# Substitutions in a minibinder against interleukin-1 family member 10

The target was human interleukin-1 family member 10: MCSLPMARYYIIKYADQKALYTRDGQLLVGDPVADNCCAEKICILPNRGLARTKVPIFLGIQGGSRCLACVETEEGPSLQLEDVNIEELYKGGEEATRFTFFQSSSGSAFRLEAAAWPGWFLCGPAEPQQPVQLTKESEPSARTKFYFEQSW

The starting binder had 74 residues: QSLSREIAERNLEIVKNQIKEFRRRGRESEAKEADDILYDFLYFYSMARNNEKALRDLIKVILEEVAKFARKLQ

The predicted pose of the binder on its target:
């Protein structure tokens, strides 16, 4: 649980009533109800160490106890969840870059670019009920468009 | 503009003035704290758009922060 009173939680929606949700320690995109799950309440806090114009943010799951990170693999940058409290990232106690995403508008949607890997964006998988991914794509597409709905 | 938006924007201006006052008094640590709160508020305010419940919830937090900073400036 993030104790910062300004921290807010969002359901991150995707096309066709899909959403981000957690199953078996993975962050998936699909219909949570079909998997007997609820949409994940994503904790968001700004990264105050970077330029405000880039809209740098952190994304936490499970009350902010785990954060989405972009890491290097043999096949390129990939997403993973790390056991880092989002409040510690916010306070600057952890290396922040691999946990930072730049939020940009695309109509009523947002795109999320990995700060550690310029040009790589969060995207939905080709098939539903699969992990959220990164793609190297400079042009907006439906796969990189997400919608934020505030949760309580 | 809704009443919630007016309250939010008024308190944004109050925080901006509190930051200036902390800096005028040489209280840079407190000025930074207030500036960080202003930054966070601006982000979440933009995300709230037309969601009245989100605006009211955010206002509750900024009012508490404004009061905290006011006490520090007494």
């Amino acid at each position: 649980m993030c104790s910062l009173p300004m921290a807010r939680y969002y359901i991150i929606k995707y096309a066709d009533q899909k959403a981000l949700y957690t199953r078996d320690g993975q962050l998936l995109v699909g219909d949570p109800v079909a998997d007997n799950c609820c949409a994940e309440k994503i904790c968001i806090l700004p990264n105050r160490g970077l330029a405000r114009t880039k809209v740098p943010i952190f994304l936490g799951i499970q009350g902010g106890s785990r954060c989405l990170a972009c890491v290097e693999t043999e096949e390129g940058p990939s997403l993973q969840l790390e056991d880092v409290n989002i409040e510690e990232l916010y306070k600057g106690g952890e290396e922040a870059t691999r946990f930072t995403f730049f939020q940009s508008s695309s109509g009523s949607a947002f795109r999320l670019e990995a700060a550690a890997w310029p040009g790589w964006f969060l995207c939905g998988p080709a098939e539903p009920q699969q992990p959220v991914q990164l793609t190297k794509e400079s042009e907006p597409s439906a796969r990189t468009k997400f919608y934020f709905e505030q949760s309580w | 503009q809704s009443l919630s938006r007016e309250i939010a924007e008024r308190n944004l201006e109050i925080v901006k003035n509190q930051i200036k006052e902390f800096r005028r008094r040489g209280r840079e640590s407190e000025a930074k704290e207030a500036d960080d709160i202003l930054y966070d508020f601006l982000y979440f305010y933009s995300m709230a758009r037309n969601n009245e419940k989100a605006l009211r919830d955010l206002i509750k937090v900024i009012l508490e922060e404004v009061a905290k900073f006011a006490r520090k400036l007494q």

All structures and binding effects here were computed rather than measured, and may be mistaken.

## The site

The binder's second helix lay across the target's strands and adjoining loops. Binder Tyr43, Phe44 and Met47 covered a largely nonpolar surface that included target Tyr10, Pro46 and Phe110, while binder Asp35 and Asp36 paired with target Arg52 and Arg48, respectively. The third helix met target Pro5, Met6, Arg8 and Trp152.

Each design was made from, and compared with, the best so far, called the parent sequence. Residues belong to the binder unless assigned to the target.

## Lys20 to Asn, Tyr39 to Phe

Next to the parent sequence, the design changing lysine 20 to asparagine and tyrosine 39 to phenylalanine probably bound worse in the prediction. Position 20 had no stable target contact. Without the hydroxyl, ring 39 still rested against target Pro46 and Arg52. Elsewhere, Lys32 approached the like-charged target Arg52, and Asp57 lost a backbone hydrogen bond to target Arg8; either may have been costly. The starting sequence was retained.

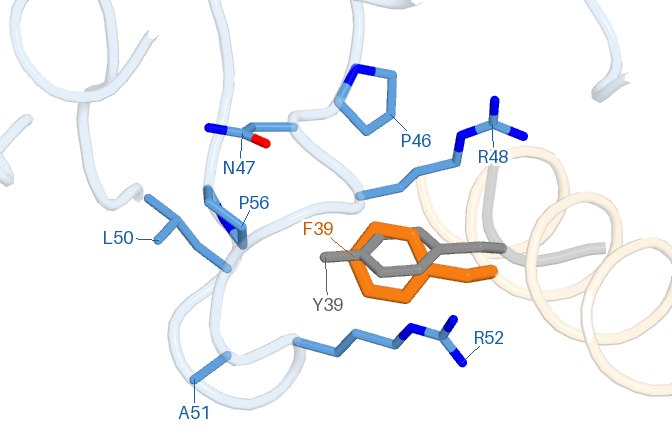
Tyrosine 39 (gray) to phenylalanine (orange), with target residues including Pro46 and Arg52 in blue. Here and below, any dashes link polar atoms that lie close in one sampled model; the discussion ignores those that don't recur across predictions.

## Lys53 to Arg, Val61 to Thr

Changing lysine 53 to arginine and valine 61 to threonine was predicted to raise binding. Arg53 lay against target Trp152, as lysine had. Threonine, similar to valine in shape, preserved the packing against target Pro5 and Met6 and added a hydrogen bond to target Arg8. That bond plausibly helped, although neither substitution was tested alone. Both were carried forward.

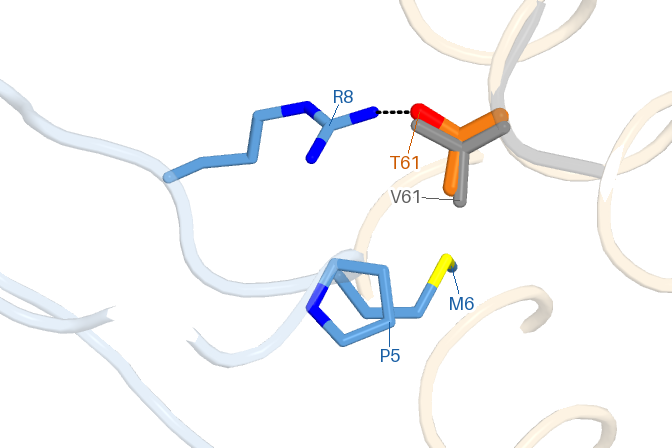
Valine 61 to threonine, beside target Pro5, Met6 and Arg8.

## Phe41 to Leu, Asn50 to Lys, Glu64 to Arg

The design combining phenylalanine 41 to leucine, asparagine 50 to lysine and glutamate 64 to arginine was classed as slightly enhancing predicted affinity. Leu41 took over the ring's contact with target Met6, loop position 50 remained unengaged, and Arg64 newly grazed target Pro5. Asp35 and Asp36 formed salt bridges with target Arg52, the latter giving up its bridge to target Arg48, so the benefit may have been indirect. This design became the parent sequence.

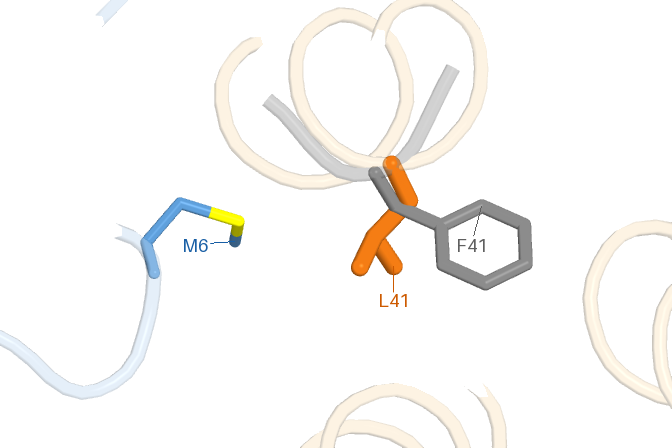
Phenylalanine 41 to leucine, beside target Met6.

## Lys20 to Asn, Ile37 to Thr, Tyr39 to Phe

With lysine 20 changed to asparagine, isoleucine 37 to threonine and tyrosine 39 to phenylalanine, predicted recognition of the target was about the same. Thr37 only brushed target Met6 and Arg48, whereas isoleucine had packed against the methionine. Phe39 lost the tyrosine's contact with target Pro46 and its hydrogen bond to the target Arg52 backbone. A new salt bridge from Glu33 to target Arg48 may have compensated. Nothing was carried forward.

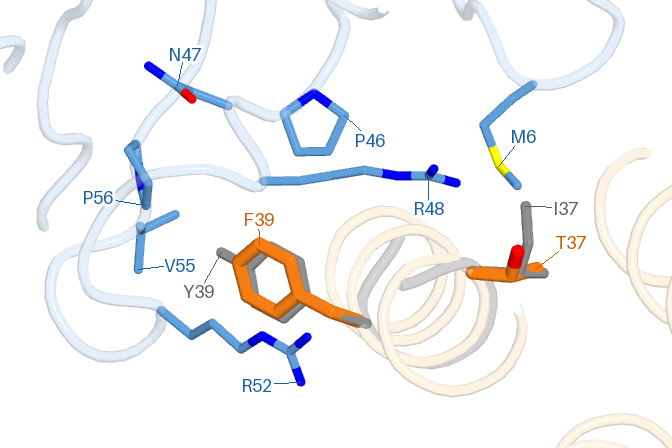
Tyrosine 39 to phenylalanine and isoleucine 37 to threonine, with target Met6, Pro46, Arg48 and Arg52.

## Ile19 to Thr, Ile37 to Thr, Tyr39 to Phe

Together, isoleucine 19 to threonine, isoleucine 37 to threonine and tyrosine 39 to phenylalanine amounted to a slight predicted improvement. Here Thr37 traded packing against target Met6 for a hydrogen bond to target Arg48, which also paired with Glu33. Phe39 again kept only its packing against target Arg52. Polar partners may have suited target Arg48, but this design differed from the preceding one only at positions 19 and 20, neither in steady contact, so the cause remained uncertain. All three substitutions entered the parent sequence.

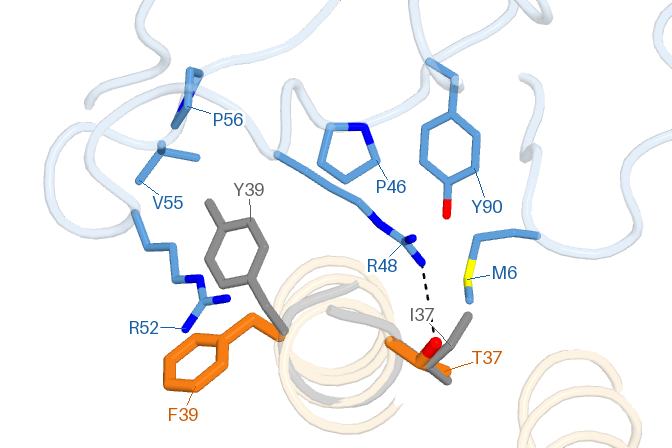
Tyrosine 39 to phenylalanine and isoleucine 37 to threonine, near target Met6, Arg48 and Arg52.

## Asp36 to Trp, Phe39 to Leu, Ala54 to Trp

Beside the parent sequence, the design changing aspartate 36 to tryptophan, phenylalanine 39 to leucine and alanine 54 to tryptophan was predicted to bind far worse. Trp36 lay against target Arg48 and Arg52 but could not replace the aspartate's salt bridge. Leu39 still met target Arg52, while Trp54 lost the contact alanine had made with target Trp152. The binder shifted on the target, suggesting that the added bulk fitted poorly. The design was discarded.

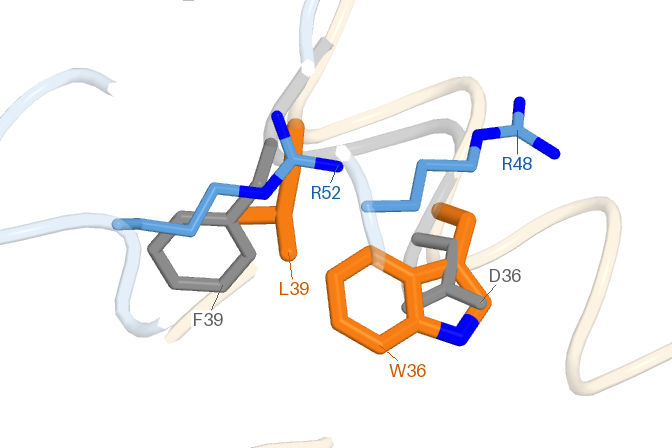
Aspartate 36 to tryptophan and phenylalanine 39 to leucine, with target Arg48 and Arg52.

## Leu41 to Ile, Ala48 to Leu, Arg53 to Val

Changing leucine 41 to isoleucine, alanine 48 to leucine and arginine 53 to valine lowered predicted binding. Positions 41 and 53 still met target Met6 and Trp152, respectively, and position 48 still skimmed target Gln150. Packing was lost between Asp40 and target Arg48 and between Arg64 and target Pro5, but Phe44 gained contacts, leaving no clear explanation. The parent sequence stood.

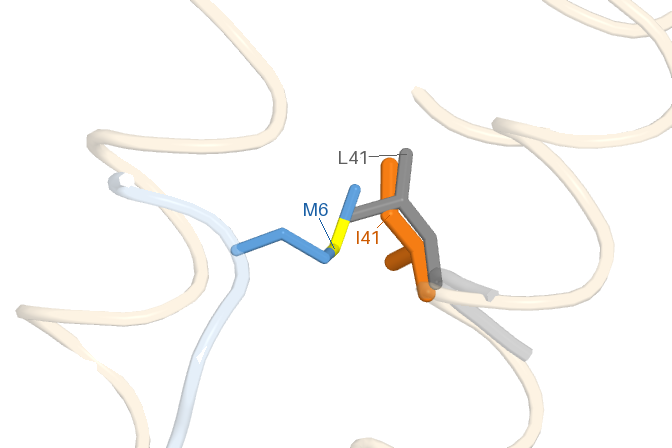
Leucine 41 to isoleucine, beside target Met6.

## Leu58 to Ile, Thr61 to Asp

The pairing of leucine 58 to isoleucine with threonine 61 to aspartate was classed as slightly reducing predicted affinity. Position 58 stayed in marginal contact with target Arg8. Asp61 replaced the hydrogen bond to that arginine with a salt bridge but lost packing against target Met6, and Thr37 lost its bond to target Arg48. The new charge pair apparently did not repay these losses, and neither substitution was kept.

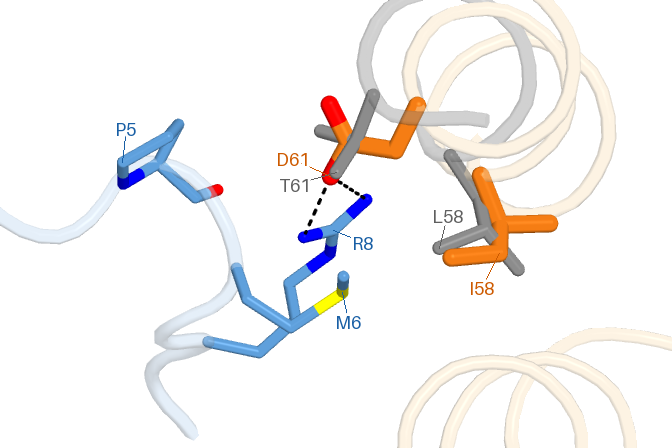
Threonine 61 to aspartate and leucine 58 to isoleucine, with target Pro5, Met6 and Arg8.

## Lys16 to Arg, Ser29 to Lys, Leu63 to Lys

With lysine 16 changed to arginine, serine 29 to lysine and leucine 63 to lysine, modelled recognition was essentially intact. None of these positions engaged the target steadily before or after, which probably explained their tolerance of positive charge. The parent sequence was retained.

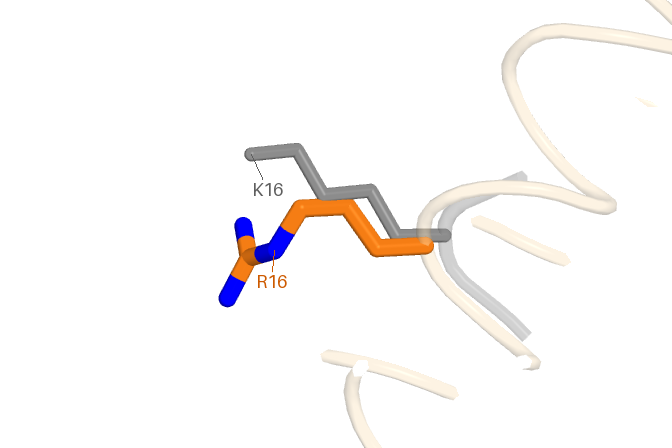
Lysine 16 to arginine, with no target residue near enough to show.

## Lys20 to Asn, Lys50 to Asn, Thr61 to Asp

Overall, lysine 20 to asparagine, lysine 50 to asparagine and threonine 61 to aspartate made a neutral change in predicted binding. Positions 20 and 50 had no lasting target partners. Asp61 again formed a salt bridge with target Arg8 and released target Met6, an exchange that seemed to offer no net advantage. The design was not adopted.

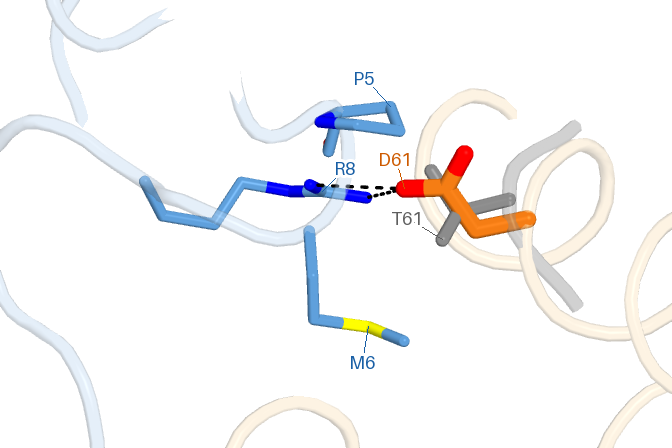
Threonine 61 to aspartate, near target Pro5, Met6 and Arg8.

## Thr37 to Glu, Arg53 to Phe, Asp57 to Met

Relative to the parent sequence, the design changing threonine 37 to glutamate, arginine 53 to phenylalanine and aspartate 57 to methionine was computed to bind far worse. Glu37 replaced a hydrogen bond to target Arg48 with a salt bridge and bonded to target Ser3, but Glu33 lost its own bridge to that arginine. Phe53 and Met57 stayed against target Trp152. Uncharged methionine could not maintain the salt bridge to target Arg8, a plausible cause that was never isolated. The design was dropped.

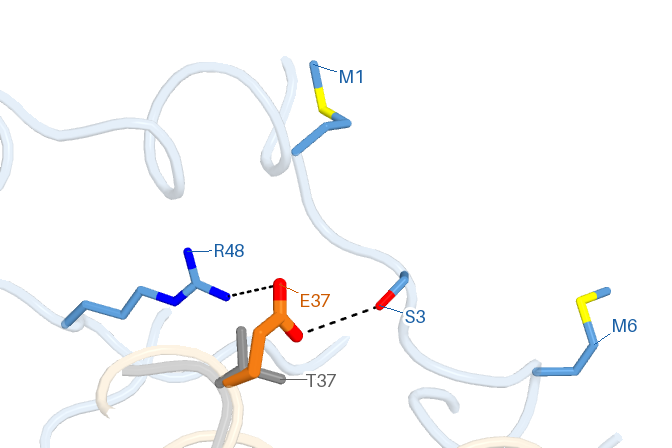
Threonine 37 to glutamate, with target Met1, Ser3, Met6 and Arg48.

## Phe39 to Ile, Phe44 to Val, Arg53 to Val

Changing phenylalanine 39 to isoleucine, phenylalanine 44 to valine and arginine 53 to valine left predicted binding roughly intact. Ile39 kept the contact with target Arg52, and Val53 that with target Trp152. The smaller Val44 still reached target Arg8 but no longer target Met6 or Pro46. Neither ring appeared essential here, though a new salt bridge from Asp40 to target Arg52 may have masked a cost. The parent sequence stood.

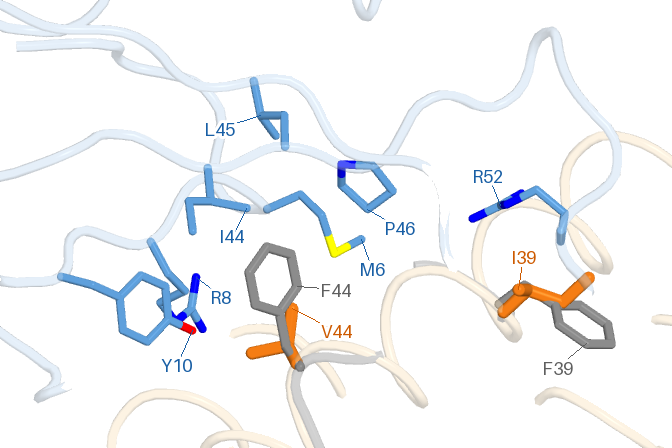
Phenylalanine 44 to valine and phenylalanine 39 to isoleucine, with target Met6, Arg8, Pro46 and Arg52.

## Glu33 to Tyr, Asp36 to Gln, Phe39 to Tyr

The combination of glutamate 33 to tyrosine, aspartate 36 to glutamine and phenylalanine 39 to tyrosine was classed as neutral for predicted affinity. Removing the acids broke their salt bridges to target Arg48 and Arg52. However, target Arg52 gained a bridge from Asp40 and a backbone hydrogen bond with Tyr39, suggesting that nearby polar groups could stand in for one another. No substitution was kept.

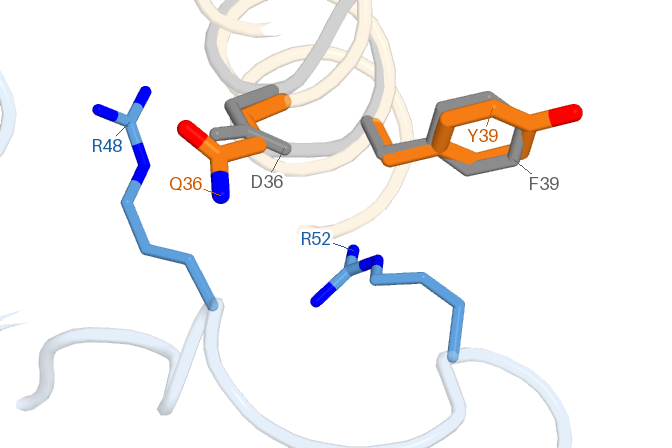
Phenylalanine 39 to tyrosine and aspartate 36 to glutamine, beside target Arg48 and Arg52.

## Leu3 to Phe, Ser29 to Lys

In the design changing leucine 3 to phenylalanine and serine 29 to lysine, computed recognition was about the same. Neither position had a steady target partner in either form, and the interface contacts were unaltered. The parent sequence remained in place.

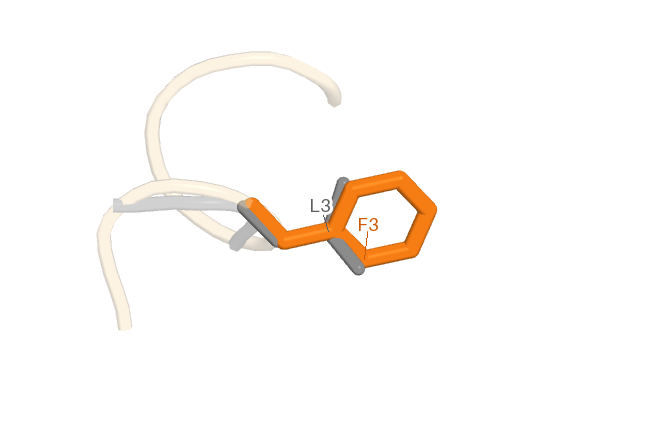
Leucine 3 to phenylalanine, with no target residue close enough to draw.

## Lys20 to Asn, Ser29 to Lys, Arg56 to Lys

Taken together, lysine 20 to asparagine, serine 29 to lysine and arginine 56 to lysine were predicted to be a neutral change. None held a stable target contact before or after. Asp35 lost its salt bridge to target Arg52, which suggested that this pairing was dispensable. The design was set aside.

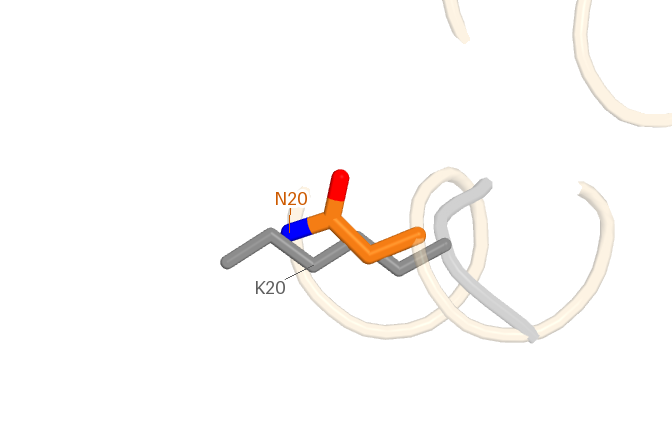
Lysine 20 to asparagine, too far from the target for its residues to appear.

## Thr61 to Asp, Leu63 to Lys

Compared with the parent sequence, the design changing threonine 61 to aspartate and leucine 63 to lysine was predicted to bind slightly worse. Asp61 paired with target Arg8 and met target Pro5, but again lost target Met6. Lys63 made no steady contact and had been tolerated earlier, making aspartate the likelier cause. Neither substitution was retained.

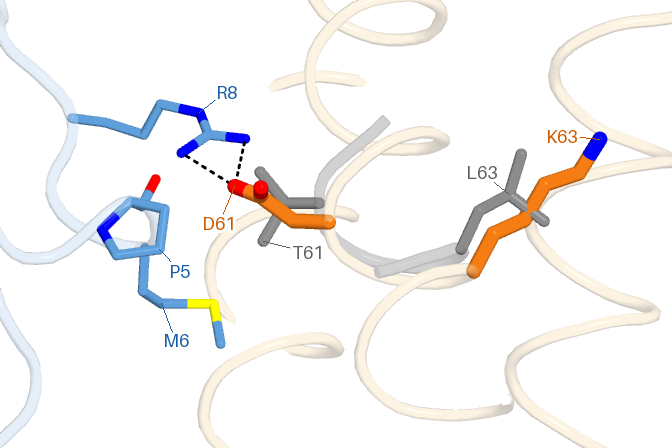
Threonine 61 to aspartate and leucine 63 to lysine, with target Pro5, Met6 and Arg8.

## Asp35 to Glu, Phe44 to Ile, Met47 to Trp

Changing aspartate 35 to glutamate, phenylalanine 44 to isoleucine and methionine 47 to tryptophan was predicted to lower binding. Glu35 lost the salt bridge to target Arg52, Ile44 lost contact with target Pro46, and Asp40 no longer packed against target Tyr90. Trp47 met target Tyr10, Phe110 and Phe148, as methionine had. Its rigid ring may have fitted less well than the flexible chain, but the effects could not be separated. The parent sequence was kept.

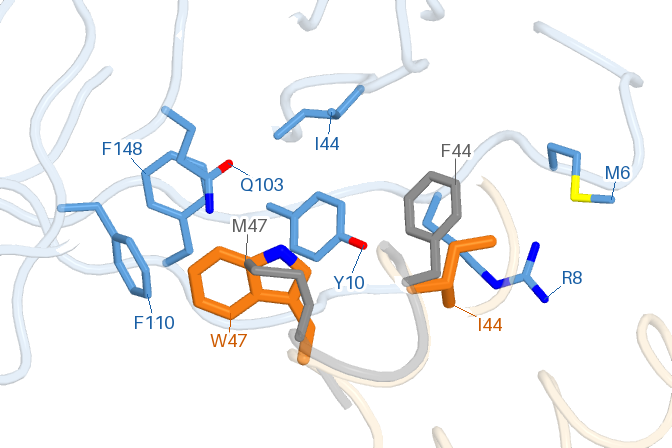
Phenylalanine 44 to isoleucine and methionine 47 to tryptophan, with target Met6, Arg8, Tyr10, Phe110 and Phe148.

## The resulting sequence

The best design overall came from the fifth set of substitutions: QSLSREIAERNLEIVKNQTKEFRRRGRESEAKEADDTLFDLLYFYSMARKNERALRDLIKTILREVAKFARKLQ

It differed from the start by Thr19, Thr37, Phe39, Leu41, Lys50, Arg53, Thr61 and Arg64. Its predicted binding was far better than the start's, and its interface was modelled with confidence.

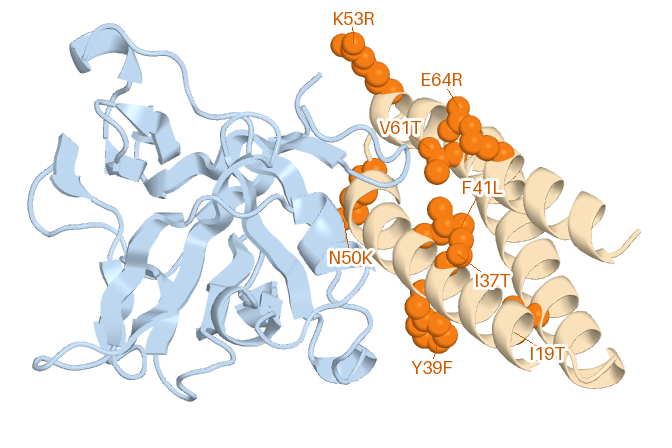
The final complex, with the target pale blue, the binder pale orange and side chains differing from the start as orange spheres.

## What the predictions favored

The favored interface centered on the second helix. Tyr43 lay against target Ile44, Pro46, Val55 and Ile57 and hydrogen-bonded to target Gln103, while Asp40 bonded to target Tyr90 and Arg48. Neither was varied, so their importance was inferred from contacts. Nonpolar side chains at 39, 41, 44 and 47 completed the packing, with some latitude in size at 39 and 44.

Around this center, the predictions favored acidic or hydrogen-bonding partners for the target's arginines. Positions 33, 35, 36 and 37 formed an adaptable network around target Arg48 and Arg52, and Asp57 paired with target Arg8. At 61, threonine combined a hydrogen bond to target Arg8 with packing against target Met6, and no design with aspartate there surpassed it. Arg53 and the small Ala54 lay against target Trp152.

The changes to avoid, each seen only in combination, were tryptophan at 36, 47 or 54 and loss of the acid at 57. Substitutions confined to positions outside the interface brought no predicted gain.